Target, a YfiR family protein from Roseateles: MTPETARAKYVAAFGSYVEWPANAFADATAPFVIGVMDDEPMLRLLESGFKTGRLQGRPVEVKRIDNILQAAHVHLLYTPEGNTAPLRPLGALPILTIGPGIGFLDRGGIIGLLLRDEQLRFELNTKAAERSGLKVSAKLQQLALRNYEEGH

Starting minibinder, 94 residues: GEEDAEKLIKKMKKEMAKFNNPGDPDRTDENFEKLGMEILKFGEDNNLSEEEAEKLASALKEVLAKFTGSPRGKDILKFLIDYYEEKAEAAANQ

Modelled complex:
């Protein structure tokens, strides 16, 4: 399994272990929208993986995000290594943000991906998720390498 | 500076008023996003004082209060408000 394929599987799984508030969707038929910034392989893997798949009981739309304001309408945002877009303002919106490492969490991201012992792992900021109105399952919290602690 | 922040506020209010006109053909999420990116870029390109950032946040709140556009447009406005409030807080702590 390639590193990108492993990350794609994690992103897809996160969409299943988090609950969005009902008002994040316009109606019962609205799609679950995944935004991908600056990562063509990830975009293609997710598009392929969700061709017939569903998240949150909804068809999945996978979109390229060219700037952070396009994220204002997605439900899950994947950002690559080196992206510097301001993340904290997304905390007012029900958007699960996923990116690389602890620096991403320091910038207000919710899920930070990292390698530990050659295995893909993640850290989770449950307080940031709660501020976004997202409910993180007990299972996802249990699988996290640690819960990120803000401000102390 | 301050003159540039006031120019942006005036432009923002004028342009965003168009998005409250249901018959305007330019009333699209794409066009609103372009305006939003201009507003965001201003904050990224300038080292704003607390007062300047507060003025921008307040102007954006006024726009949101009157906004009758799409849910996507409302979400963009909320993003920009939080962005400039964070800028103001950062400037206050210098």
């Amino acid at each position: 399994m390639t590193p990108e394929t492993a990350r794609a599987k994690y992103v897809a799984a996160f969409g299943s272990y988090v609950e969005w508030p009902a008002n994040a969707f316009a109606d019962a038929t609205a799609p679950f929208v995944i935004g991908v910034m600056d990562d063509e392989p990830m975009l293609r893997l997710l598009e392929s993986g969700f061709k017939t798949g569903r998240l949150q009981g909804r068809p999945v739309e996978v979109k390229r995000i060219d700037n952070i304001l396009q994220a204002a309408h997605v439900h899950l945002l994947y950002t690559p290594e080196g992206n510097t877009a301001p993340l904290r303002p997304l905390g007012a919106l029900p958007i699960l943000t996923i990116g690389p490492g602890i620096g991403f969490l320091d910038r207000g991201g919710i899920i930070g991906l990292l390698l530990r012992d050659e295995q893909l792992r993640f850290e989770l900021n449950t307080k940031a998720a709660e501020r976004s109105g997202l409910k993180v399952s007990a299972k996802l919290q249990q699988l996290a390498l640690r819960n990120y602690e803000e401000g102390h | 500076g301050e003159e540039d922040a006031e120019k942006l506020i005036k432009k923002m209010k004028k342009e965003m008023a168009k998005f409250n006109n249901p018959g305007d053909p330019d009333r699209t999420d794409e066009n609103f996003e372009k305006l939003g990116m201009e507003i965001l870029k201003f904050g990224e390109d300038n080292n704003l004082s607390e007062e300047e950032a507060e003025k921008l946040a307040s102007a954006l709140k006024e726009v949101l209060a009157k906004f009758t556009g799409s849910p996507r447009g409302k979400d963009i406005l909320k993003f920009l408000i939080d962005y400039y409030e964070e800028k103001a807080e950062a400037a206050a702590n210098q």

The site comprises two largely helical stretches of the target, Asn67 to His73 and Pro86 to Leu93. Its Ile68, Leu69, Pro89, Leu90 and Leu93 offer a nonpolar surface, accompanied by polar Asn67, Gln70, His73 and Arg88. The binder meets this surface mainly through helix 4, where Phe79 spans both stretches, while helix 2 contributes Glu33 and Met37. All structures and binding outcomes described here come from prediction, and none from measurement.

The first design carries Phe79Tyr, and computed binding goes up. The ring keeps its contacts with target Ile68, Leu69, Pro89 and Leu90, and the residue gains a hydrogen bond to the backbone of target Pro86. The added hydroxyl probably anchors a ring that already fits. This design becomes the parent, the running best on which further swaps are made.

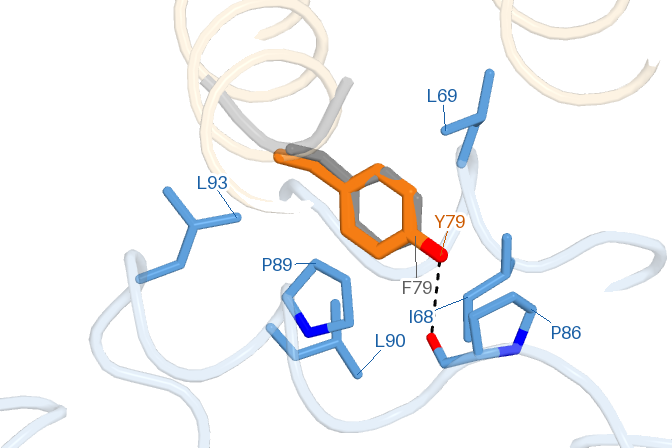
Phe79Tyr, with the old side chain in gray, the new one in orange, and target Ile68, Leu69, Pro86, Pro89, Leu90 and Leu93 in blue. Only one of the repeated predictions is pictured each time, with dashes for its possible hydrogen bonds; only those that persist from model to model count as bonds in the text.

Glu44Trp/Tyr79Trp scores far below the parent. Beforehand, Glu44 on binder helix 2 only grazes target Pro86, while Tyr79 lies among the nonpolar residues. Afterwards the complex cannot be modelled reliably, so no new contacts can be assigned, and this design alone cannot separate the two swaps.

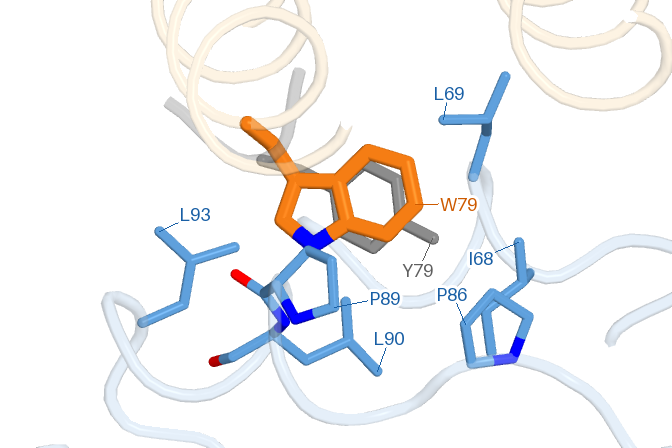
Tyr79Trp from the paired swap, with target Ile68, Leu69, Pro86, Pro89, Leu90 and Leu93.

For Tyr79Trp alone, the predicted effect is also strongly negative. Again no trustworthy arrangement of the chains emerges, so this swap suffices for a large loss. The indole may be too bulky for the space, and it lacks tyrosine's hydroxyl.

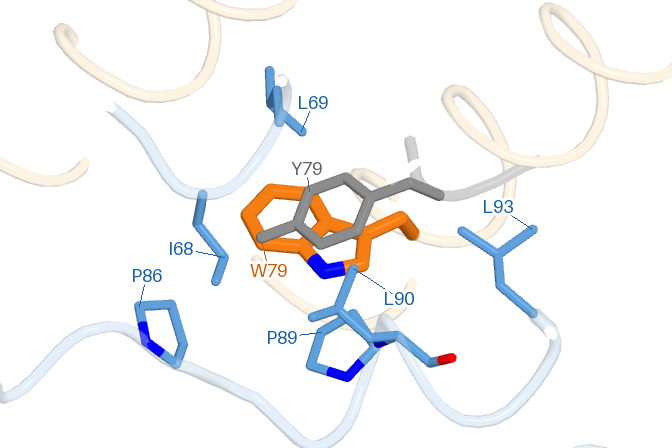
Tyr79Trp among target Ile68, Leu69, Pro86, Pro89, Leu90 and Leu93.

Ile76Val, on helix 4, is predicted to bind much more weakly than the parent. Both side chains rest against target Leu69, so the contacts do not explain the size of the drop. Removing one carbon may loosen a close nonpolar fit.

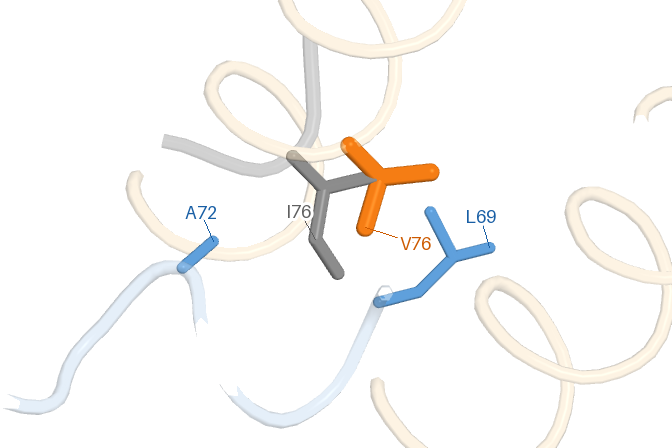
Ile76Val beside target Leu69 and Ala72.

Glu86Asp, further along helix 4, leaves computed binding about level. Glutamate lies against target Arg88, whereas the shorter aspartate only brushes Arg88 and Pro89. Binder Arg72 also loses contact with target His73. These contacts appear to contribute little here, and the parent is retained.

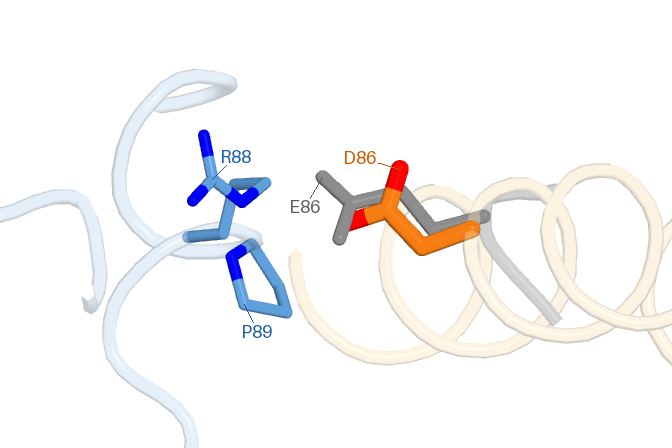
Glu86Asp beside target Arg88 and Pro89.

Tyr79Met/Glu86Asp is predicted to destabilize the complex. Methionine keeps target Leu69, Pro89 and Leu90 and reaches Ala72 and Leu93, but gives up Ile68 and the hydrogen bond to Pro86. Binder Asp86 scarcely reaches target Arg88. Elsewhere on the binder, Leu40 and Glu44 gain packing while Asp75, Asp82 and Tyr83 lose it. Since Glu86Asp alone is neutral, losing the tyrosine is the likelier cause.

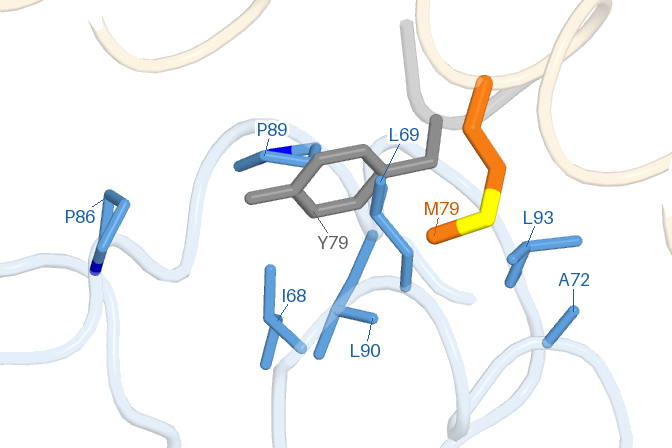
Tyr79Met with target Ile68, Leu69, Ala72, Pro86, Pro89, Leu90 and Leu93.

With Glu44Asp, computed binding goes down. The glancing contact with target Pro86 disappears, leaving the shorter side chain without a consistent partner. So faint a contact does not readily explain the result.

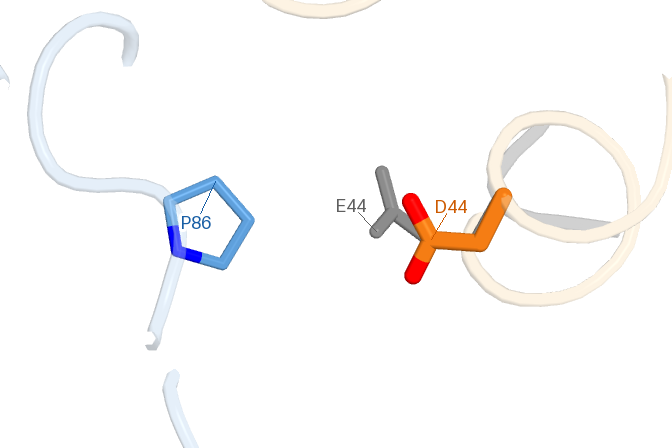
Glu44Asp near target Pro86.

Met37Gln/Ile76Leu alters both contacting helices and scores far below the parent. Binder residue 37 still meets target Asn67 and Leu69, residue 76 still meets Leu69, and binder Leu40 now joins them on that leucine. With the partners preserved, the cost may lie in placing a polar amide against a nonpolar residue, in the altered branching at 76, or in both.

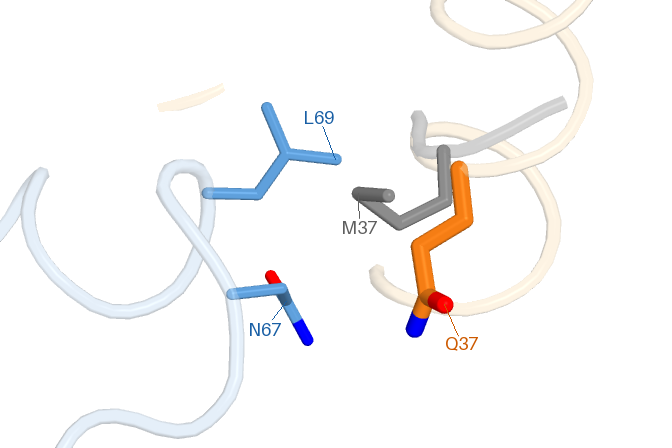
Met37Gln beside target Asn67 and Leu69.

Glu86Ile/Ala90Glu, both on helix 4, is predicted to stabilize the complex. Where Glu86 packs only against target Arg88, isoleucine covers Pro89 as well. Binder Glu90 makes marginal contact with Arg88, whereas alanine has no regular partner. Isoleucine plausibly suits the proline ring and the arginine's aliphatic stem, while Glu90 may keep a negative charge nearby, but neither swap is tested alone. Both join Tyr79 in the new parent.

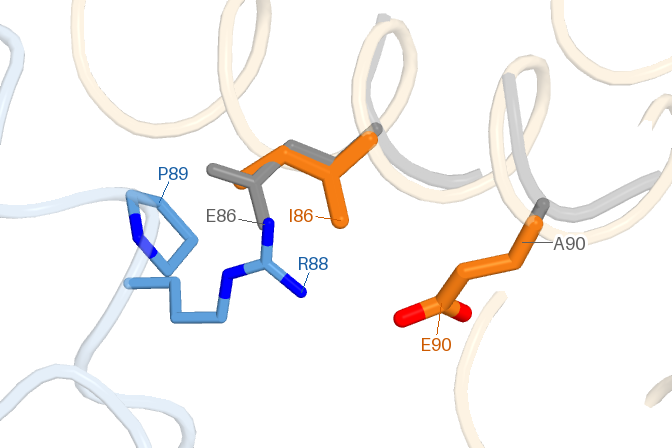
Glu86Ile/Ala90Glu with target Arg88 and Pro89.

On this parent, Ile76Leu has a negative predicted effect. Leucine still touches target Leu69, but two of the parent's other contacts vanish: a hydrogen bond from binder Asp75 to target His73, and packing of binder Asp82 against target Ala92. Together with the valine result, this suggests that both the size and the shape of isoleucine help seat helix 4.

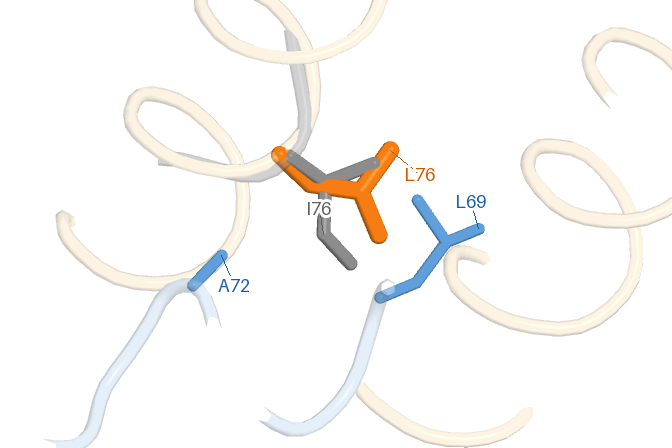
Ile76Leu beside target Leu69 and Ala72.

Glu33Ser sends computed binding sharply down. Glutamate hydrogen-bonds to target Asn67 and Gln70 and lies along Gln70, while serine merely skims Asn67 and Leu69. The same Asp75 and Asp82 contacts of the binder are lost again. Serine is probably too short to bridge from helix 2 to the two amides.

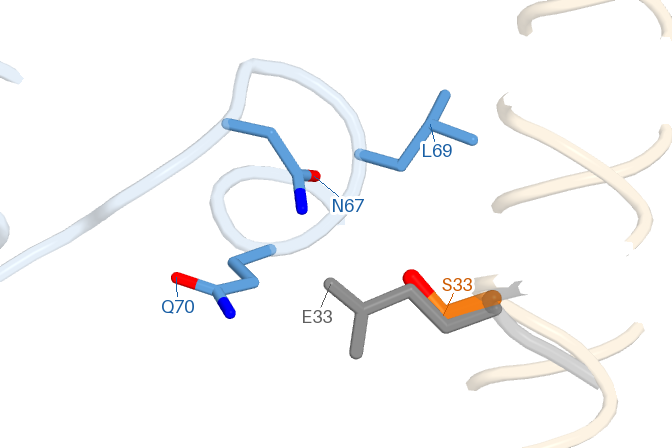
Glu33Ser with target Asn67, Leu69 and Gln70.

The Ile86Phe design is predicted to bind far more weakly. Phenylalanine keeps target Arg88 but loses Pro89. Hydrogen bonds from binder Glu33 to target Asn67 and from binder Asp75 to target His73 also go, as does binder Lys78's packing against target Leu93. Such scattered losses suggest that the bulky ring shifts the binder, so nonpolar character alone seems insufficient here.

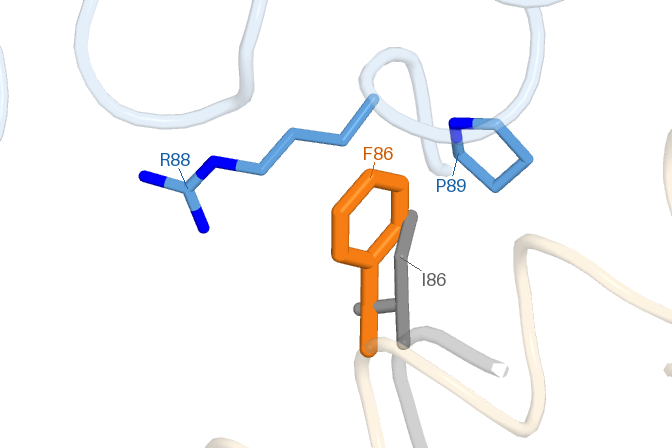
Ile86Phe beside target Arg88 and Pro89.

Met37Phe/Asp75Glu scores below the parent. Binder residue 37 retains target Asn67 but leaves Leu69. Residue 75 retains target Ala72 but loses Leu93 and the hydrogen bond to His73, and binder Glu33, Lys78 and Asp82 also shed contacts. Either the rigid ring or the longer acid could disturb the fit.

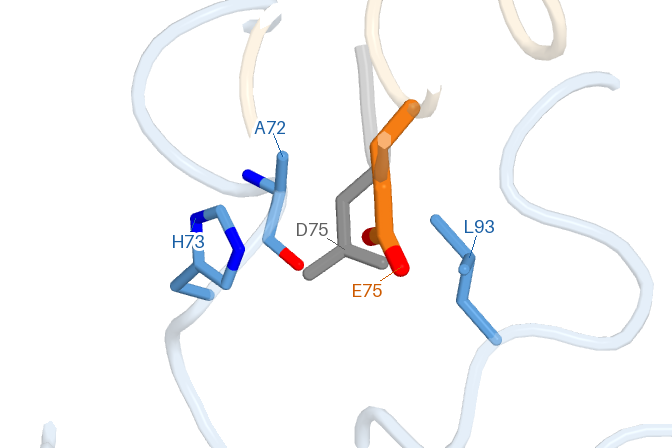
Asp75Glu with target Ala72, His73 and Leu93.

Asp82Ala, on helix 4, is predicted to bind more tightly. Aspartate touches target Pro89 and Ala92, and alanine touches only Pro89, so added contact is not the explanation. The swap may instead spare the cost of stripping water from a carboxylate beside nonpolar residues. It is carried into the parent.

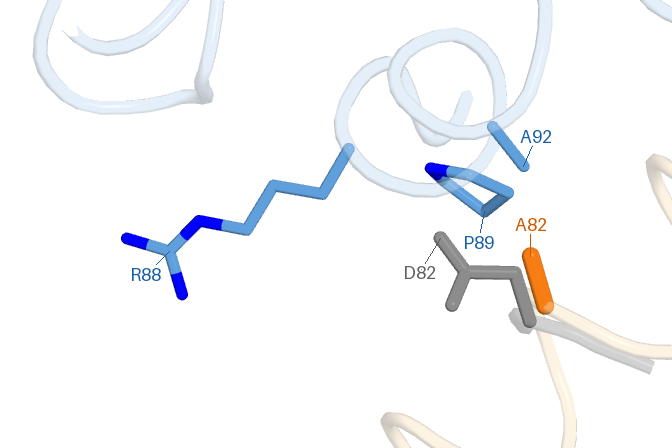
Asp82Ala with target Arg88, Pro89 and Ala92.

For Glu33Asp/Tyr83Phe, the predicted effect is roughly neutral. Aspartate loses the hydrogen bonds to target Asn67 and Gln70 and only grazes Leu69 and Gln70. Phenylalanine, on helix 4, preserves tyrosine's packing against target Pro86 and Pro89. Binder Leu80 gains contact with target Leu69, and binder Arg72 no longer sits near the like charge of target Lys63. Gains may offset losses, or an acid at 33 may matter more than its particular hydrogen bonds. The parent stays unchanged.

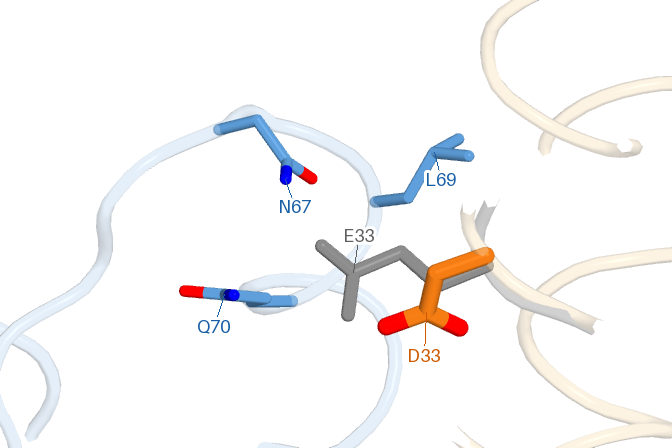
Glu33Asp with target Asn67, Leu69 and Gln70.

The best design overall carries Phe79Tyr/Asp82Ala/Glu86Ile/Ala90Glu. It scores far above the starting design, and its interface is predicted with confidence.

Its sequence is: GEEDAEKLIKKMKKEMAKFNNPGDPDRTDENFEKLGMEILKFGEDNNLSEEEAEKLASALKEVLAKFTGSPRGKDILKYLIAYYEIKAEEAANQ

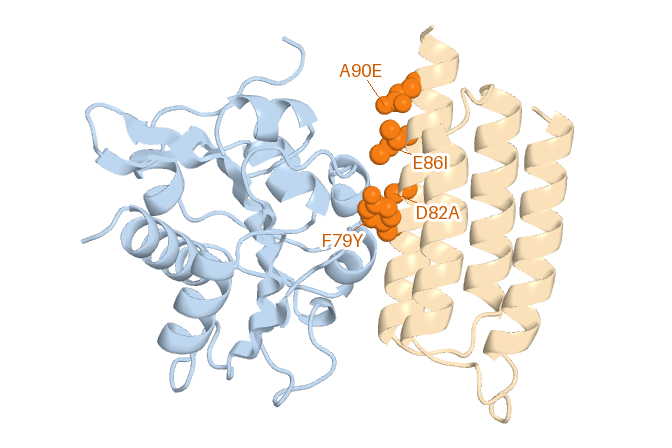
The whole final complex, with the target in pale blue, the binder in pale orange, and side chains that differ from the start as orange spheres.

Against this target, the predictions favor a helix 4 closely fitted to the nonpolar surface. Binder position 79 is best served by tyrosine, which spans both target stretches and hydrogen-bonds to the Pro86 backbone. Around it, they favor isoleucine at 76 against target Leu69, a small uncharged residue at 82 against target Pro89, and isoleucine at 86 paired with glutamate at 90 near target Arg88. Position 83 carries an aromatic ring in every design. The favored binder also keeps Met37 against target Leu69, Asp75 bonded to target His73, and an acid at 33 facing target Asn67 and Gln70.

The predictions disfavor tryptophan and probably methionine at binder position 79, valine or leucine at 76, phenylalanine at 86, serine at 33 and aspartate at 44. Replacing Met37 or lengthening Asp75 also warrants caution, although those swaps are seen only in combinations.